# Fitting a helical minibinder to a DUF2786 protein

How do you cover a protein surface where greasy side chains sit right beside charged ones? That is the problem posed by our target, a DUF2786 domain-containing protein from Pseudonocardiaceae. Its helices present leucines, alanines and valines in among acids and bases, and a partner has to accommodate them all.

Here is the target: MTTIVHTDVGPWVLAARAEGPMAALSLLAAGVLPGLVPFGRGGFAVVPAQVLADGAHVWLDGVRVDRGREQAVGEARVDDGLLLILRHPRVVGADVNRDNWYEWHVGVLRVRLELSEGLLHNCVDYLGWRDCGDSTILRQQLVKSALAEVLTEHLEVRAVLTGGLLAAPALAHLHRQISEADHQLLRLLGASGFTAAGVGQTVYVSELLADAYTPAEVP

And here is the starting minibinder, 66 residues long: MTYREKLARLAERYLEEMIAIVREGARATDPEEKERLARKMEELFREEYREMQALYAAKKNGGDDD

Predicted complex (target, then binder):
């Protein structure tokens, strides 16, 4: 259970924990970018199908653009819904007013962090069912060390996100920290835990979000 | 002790306490006991978060090189 801190978090953070990435993304888009279909600077969007259906305009990394040029380039079933991967051919410069740019990028990072913390909790729950034995004791020590490394990264990412305004390189670094944490969790669980806990699907969606929404590191 | 070493120690302590709460919760069948454990987890997170904020603030003041 994640305690909400003074720098405030939106309902999308709670939904990431309680419901999963589809609900979180829907709430983030509705709350931060109402009526907009969010694309990152590279021209990719990762959105629930309803966000596309409801969007009156494209939001291209802070710049409002008319609908009509975006193309669906992929899709996946996630949480019994449809996740769309979209591409937009237009590239926009960084020299104009960028509506809700910081809020969107921090919001995506907070969703990714909550998903990753939930995966850690699920890993701890999954492993708590194991019987004790010599190989089990050694495995528990190795698993606890790996989980502590992941938790170390989670604590740091949360502190940095809460601690104030961040430039694009710092936001990009946080995305990489979350990805490394998630890949560590995948390695711990192996194929059986991957399938049973839904960890693979959650990590897949979280990586798509990083691919679409990691800000450019050049100011 | 470096910032990263202090952070790792904090994470290890939090993880051990979290594992203990999760193991206790796996055996709980009473709704009152499950609620108590949820509050215990919230208290744990608040304490660890407060300690993390203090540790991060000390790093920003140049106390540790990491």
């Amino acid at each position: 259970m994640t305690t909400i801190v003074h720098t405030d978090v939106g309902p999308w953070v709670l939904a990431a924990r309680a419901e999963g990435p589809m609900a979180a993304l829907s709430l983030l888009a509705a709350g931060v970018l109402p009526g907009l279909v969010p694309f990152g600077r590279g021209g990719f969007a990762v959105v629930p199908a309803q966000v596309l259906a409801d969007g009156a305009h494209v939001w291209l990394d802070g710049v409002r653009v008319d609908r009509g040029r975006e193309q669906a380039v992929g899709e996946a079933r996630v949480d019994d819904g449809l996740l769309l991967i979209l591409r937009h051919p237009r590239v926009v410069g960084a020299d104009v007013n960028r509506d809700n740019w910081y809020e969107w990028h921090v919001g995506v990072l907070r969703v990714r962090l909550e998903l990753s913390e939930g995966l850690l909790h699920n890993c701890v729950d999954y492993l708590g069912w194991r019987d004790c034995g010599d190989s089990t004791i050694l495995r528990q020590q190795l698993v606890k060390s790996a989980l502590a490394e992941v938790l170390t990264e989670h604590l740091e990412v949360r502190a940095v996100l809460t601690g104030g305004l961040l430039a694009a390189p710092a936001l990009a670094h946080l995305h990489r920290q979350i990805s490394e944490a998630d890949h560590q969790l995948l390695r711990l669980l192996g194929a059986s835990g991957f399938t049973a806990a839904g960890v693979g699907q959650t990590v897949y969606v979280s990586e798509l979000l990083a691919d679409a929404y990691t800000p450019a590191e050049v100011p | 002790m470096t910032y990263r070493e202090k952070l790792a120690r904090l994470a290890e302590r939090y993880l051990e306490e979290m594992i203990a709460i999760v193991r206790e919760g796996a055996r709980a069948t009473d709704p009152e006991e499950k609620e108590r454990l949820a509050r215990k987890m919230e208290e744990l997170f608040r304490e660890e978060y407060r300690e993390m904020q203090a540790l991060y603030a000390a790093k920003k003041n140049g106390g540790d090189d990491d």

Every structure and outcome here is a prediction, with no experiment behind it.

The binder's first helix lays Leu7, Leu10, Ala11 and Leu15 along the target's Leu147, Ala148, Leu151, Thr152 and Leu155, with salt bridges on either side. Its second helix brings Met52 and Tyr56 against the target's Ala159. Each step mutates the best binder so far, which we call the template.

## Step 1: Phenylalanine in place of Tyr56

Tyr56 rests against the target's Ala159 and Val160, and this mutation removes only its hydroxyl. The phenylalanine variant is predicted to bind less tightly than the template, so we set it aside. It has no reliable modelled position on the target. The hydroxyl may matter, though the original contacts don't say why.

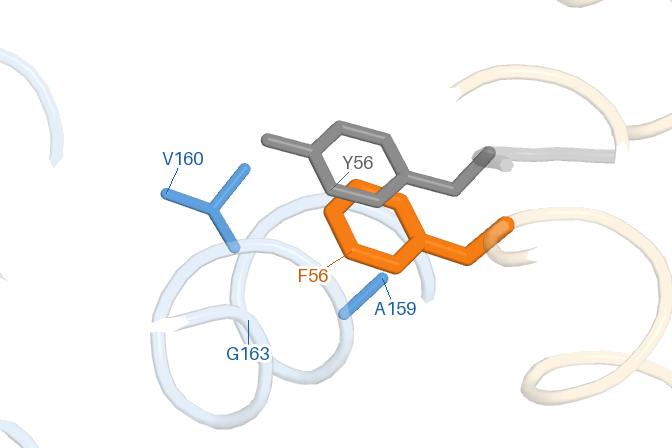
Phenylalanine in place of Tyr56, with the old side chain gray, the new one orange, and the target's Ala159, Val160 and Gly163 blue. These views use one predicted model apiece and draw its polar contacts as dashes; only those that persist from model to model count as bonds in the text.

## Step 2: Tyrosine in place of Glu16

Glu16, on the first helix, forms a salt bridge with the target's Lys144. The binder bearing tyrosine underperforms the template in the prediction, and glutamate stays. The resulting complex is too uncertain to read, but a neutral ring cannot supply that charge pair, which is the likely cost.

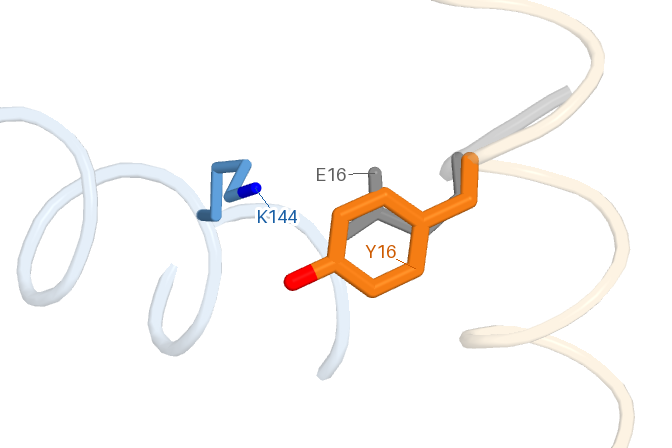
Tyrosine in place of Glu16 near the target's Lys144, with the variant overlaid on the earlier design's pose.

## Step 3: Serine in place of Val22

Farther along the same helix, Val22 lies against the target's Val124 and Asp125. Introduce serine and what you get is a large improvement in predicted binding. Ser22 makes a hydrogen bond to that aspartate, whose carboxylate probably prefers a hydroxyl neighbor to valine's methyl groups. This becomes our template.

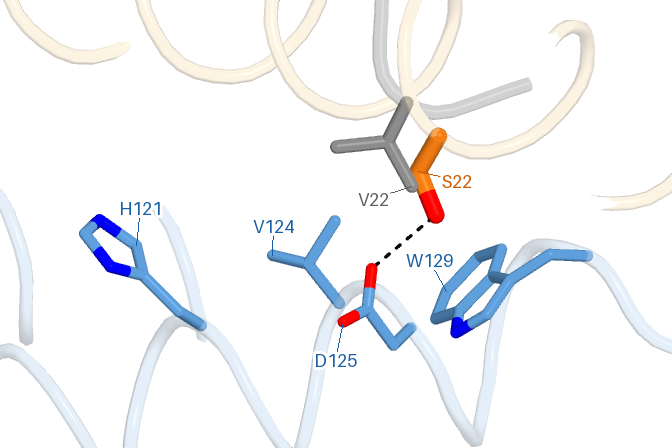
Serine in place of Val22, with the target's His121, Val124, Asp125 and Trp129.

## Step 4: Arginine in place of Glu16

Now we reverse the charge of the residue paired with the target's Lys144. The arginine variant is predicted to bind far less tightly than the template. Arg16 finds no lasting partner on the target. Presumably we have given up an attraction and may have added a repulsion between positive charges, so we keep glutamate.

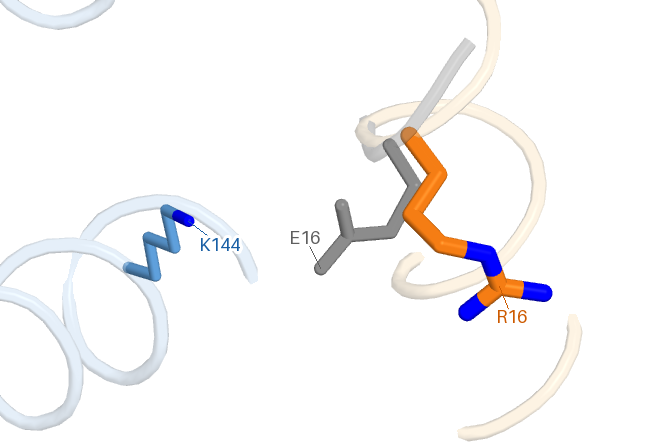
Arginine in place of Glu16, with the target's Lys144.

## Step 5: Alanine in place of Glu12

Glu12, in the first helix, only grazes the target's Ala148. The binder bearing alanine outperforms the template in the prediction, and we carry it forward. Ala12 makes the same glancing contact, while the binder's Tyr3 gains a hydrogen bond to the target's Glu156. Removing an unpaired charge at the rim may let the helix settle better, although the local contact alone doesn't explain the gain.

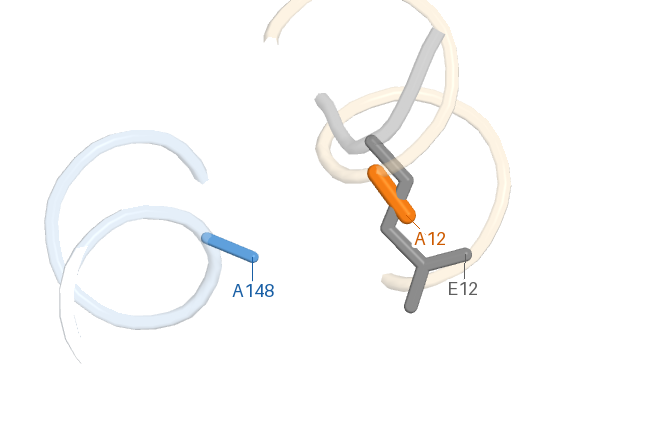
Alanine in place of Glu12, with the target's Ala148.

## Step 6: Asparagine in place of Ser22, serine in place of Ala26

Ser22 hydrogen-bonds to the target's Asp125, and Ala26, a turn later, brushes the target's Gly128 and Trp129. Make both mutations and you get a decline in predicted binding, so neither is kept. Asn22 preserves the hydrogen bond and also leans on the target's Val124, while Ser26 has no consistent contact. Size may matter at position 22 as well as polarity, but either mutation could be responsible.

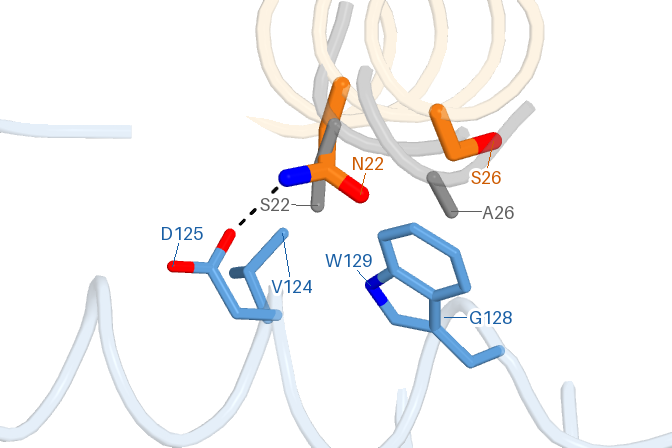
Asparagine in place of Ser22 and serine in place of Ala26, with the target's Val124, Asp125, Gly128 and Trp129.

## Step 7: Leucine in place of Ala8

Ala8, early in the first helix, sits just within reach of the target's Thr152. The leucine variant is predicted to bind far less tightly than the template, and alanine stays. No trustworthy bound arrangement emerges. One reading is that leucine is too bulky here, since a light contact need not mean there is room to fill.

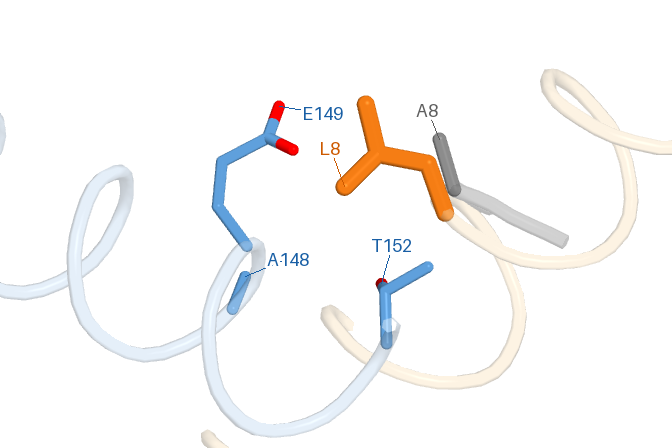
Leucine in place of Ala8, with the target's Ala148, Glu149 and Thr152.

## Step 8: Serine in place of Glu16, proline in place of Lys60

Glu16 lies along the target's Lys144 and pairs with its charge, while Lys60, late in the second helix, skims the target's Gly163. The binder bearing both mutations falls far below the template in predicted binding and is dropped. Neither new residue holds a contact with the target. Serine forfeits the salt bridge and proline can disrupt a helix, but we cannot divide the blame.

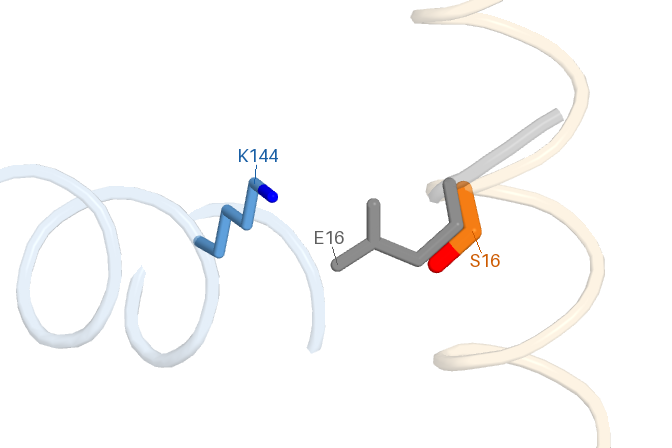
Serine in place of Glu16, with the target's Lys144.

## Step 9: Aspartate in place of Glu16, valine in place of Gln53

Here we shorten the acid facing the target's Lys144 and replace Gln53, which rests on the target's Ala159 from the second helix. Introduce the pair and predicted binding declines, leaving the template unchanged. Asp16 keeps the salt bridge, Val53 loses steady touch with the target, and the binder's Tyr49 gains a hydrogen bond to the target's Thr162. The cost could lie in the shorter reach, the lost packing, or both.

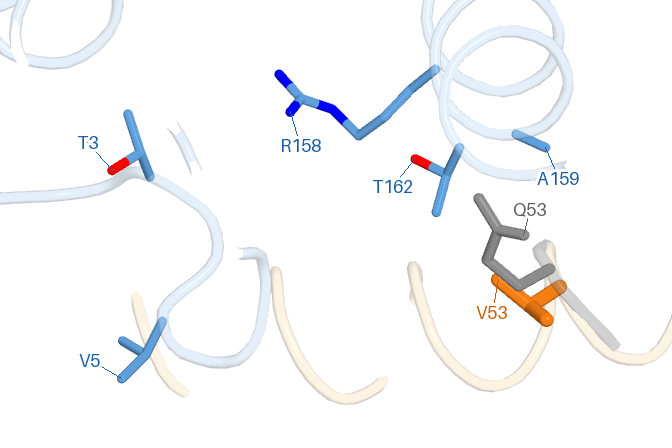
Valine in place of Gln53, with the target's Thr3, Val5, Arg158, Ala159 and Thr162.

## Step 10: Leucine in place of Ser22

This mutation exchanges the hydroxyl bonded to the target's Asp125 for a branched hydrocarbon. The leucine variant is predicted to bind much more weakly than the template, so serine stays. The binder can no longer be placed with confidence. As with the original valine, a nonpolar group seems a poor neighbor for that aspartate, and leucine adds bulk too.

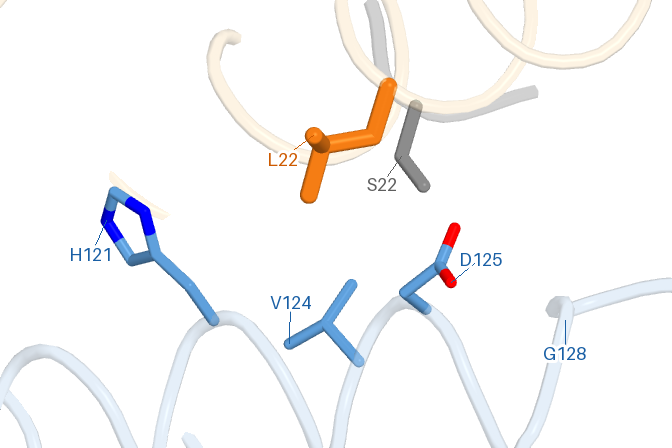
Leucine in place of Ser22, with the target's His121, Val124, Asp125 and Gly128.

## Step 11: Serine in place of Tyr14, lysine in place of Arg23

Both positions are on the first helix. In this template, Tyr14 only grazes the target's Leu151. Arg23 lies against the target's Gly128 and Asp131, forming a salt bridge with the latter, and sits near the target's positively charged Lys144. The binder bearing both mutations far outperforms the template in the prediction and takes its place.

Ser14 still grazes that leucine, and Lys23 has no steady partner. Elsewhere, the binder's Arg4 gains packing against the target's Thr152, as does its Met52 against the target's Arg158. Shedding a bulky ring or easing charge repulsion might let the binder seat better, but we can't credit either mutation alone.

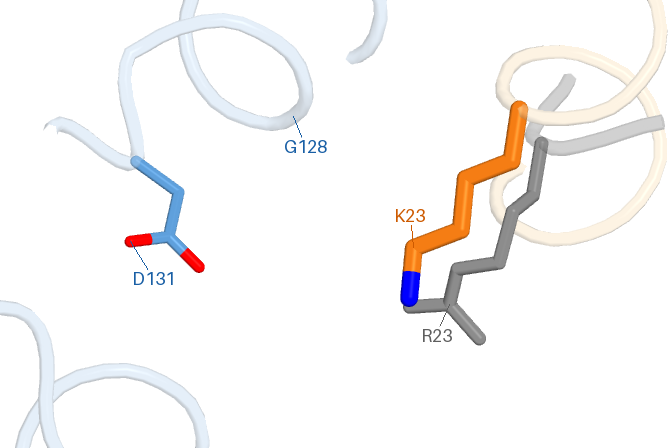
Lysine in place of Arg23, with the target's Gly128 and Asp131.

## Step 12: Phenylalanine in place of Ala11, histidine in place of Lys60

Ala11 nestles against the target's Leu151 and Thr152, and Lys60 now hydrogen-bonds to the backbone of the target's Gly163. Introduce both mutations and what you get is a steep decline in predicted binding, so we discard them. There is no dependable complex to inspect. A ring where a methyl group fits could wedge the helices apart, though histidine may also miss the backbone bond.

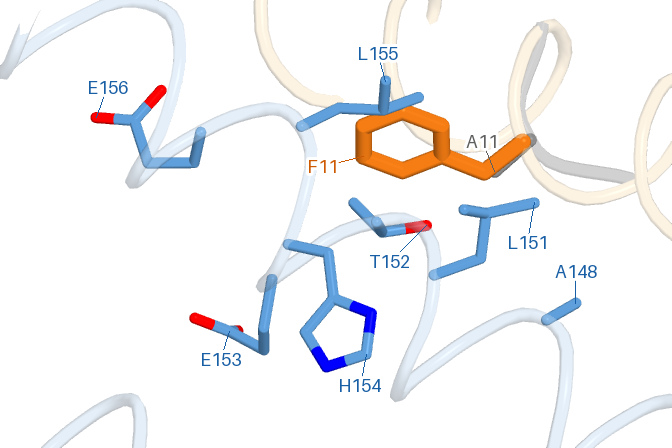
Phenylalanine in place of Ala11, overlaid on the earlier design's pose, with target residues including Ala148, Leu151, Thr152 and Leu155.

## Step 13: Methionine in place of Arg4

Near the start of the first helix, Arg4 rests on the target's Thr152 and forms a salt bridge with its Glu153. The methionine variant is predicted to bind less tightly than the template, and arginine stays. Met4 instead lies against the target's Glu156. The binder's Phe45 picks up the target's Val5, while the binder's Met18 loses the target's His121. This acidic patch probably favors a positive charge over packing alone.

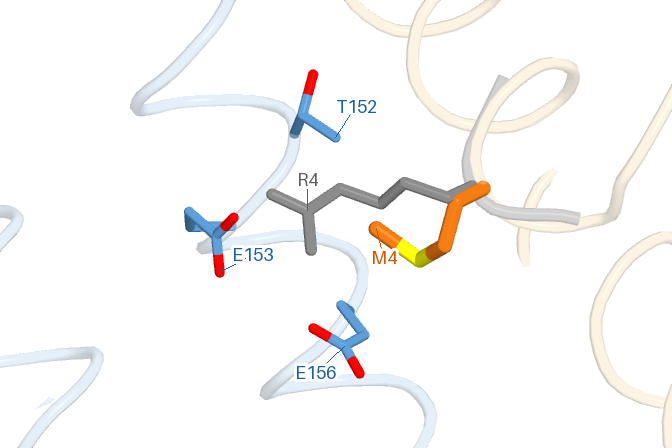
Methionine in place of Arg4, with the target's Thr152, Glu153 and Glu156.

## Step 14: Asparagine in place of Leu15

Leu15, midway along the first helix, touches the target's Lys144, Leu147 and Ala148. The binder bearing asparagine underperforms the template by a wide margin in the prediction and is not kept. Its placement is uncertain. The two side chains are similar in size, so the likely trouble is a polar amide facing a largely hydrocarbon surface.

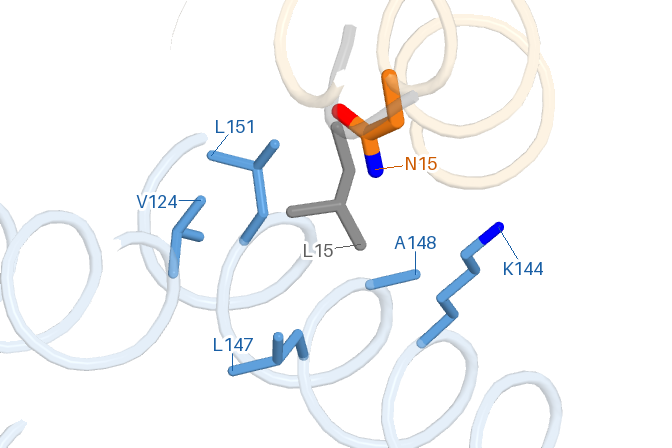
Asparagine in place of Leu15, overlaid on the earlier design's pose, with the target's Val124, Lys144, Leu147, Ala148 and Leu151.

## Step 15: Phenylalanine in place of Met52

From the second helix, Met52 reaches across the target's Leu155, Arg158 and Ala159. Put phenylalanine there and you get a large drop in predicted binding, so methionine stays.

Phe52 contacts the target's Leu155, Glu156 and Ala159, and the binder's Ala11 and Glu48 gain packing on the target's Ala148 and Leu151, respectively. But the binder's Arg4 loses both its partners, and its Leu7 leaves the target's Leu155. The rigid ring seems to shift an interface that flexible methionine could adapt to.

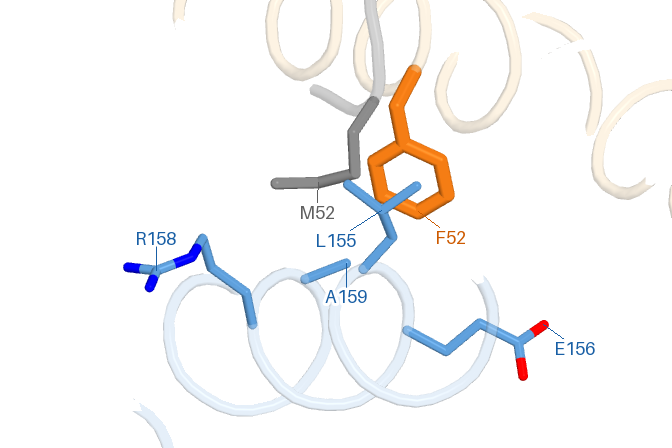
Phenylalanine in place of Met52, with the target's Leu155, Glu156, Arg158 and Ala159.

## What this target wants

The best design is the template from step 11, with alanine in place of Glu12, serine in place of both Tyr14 and Val22, and lysine in place of Arg23. Its interface is confidently modelled, and its predicted binding is far better than at the start.

Here is its sequence: MTYREKLARLAARSLEEMIAISKEGARATDPEEKERLARKMEELFREEYREMQALYAAKKNGGDDD

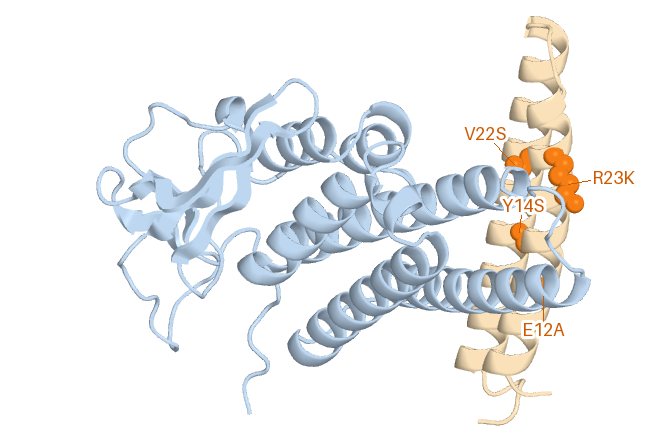
The whole final complex, with the target pale blue, the binder pale orange, and side chains that differ from the start as orange spheres.

The predictions favor a nonpolar center, with the binder's Leu7, Leu10, Ala11, Leu15 and Met52 covering the target helix from Leu147 to Ala159. Binder position 15 appears to need a hydrophobic side chain, position 52 a flexible one, and position 8, probably along with 11, a small one. At position 56, tyrosine is preferred to phenylalanine.

Around that center, they favor matched polar partners: the binder's Arg4 for the target's Glu153, its Glu16 for the target's Lys144, and its small, hydrogen-bonding Ser22 for the target's Asp125. At the binder's rim, they favor Ala12, and Ser14 together with Lys23. What they suggest avoiding is extra bulk where the helices meet, a polar group in the greasy center, hydrocarbon beside the target's Asp125, and the loss of the binder's charge at position 4 or 16.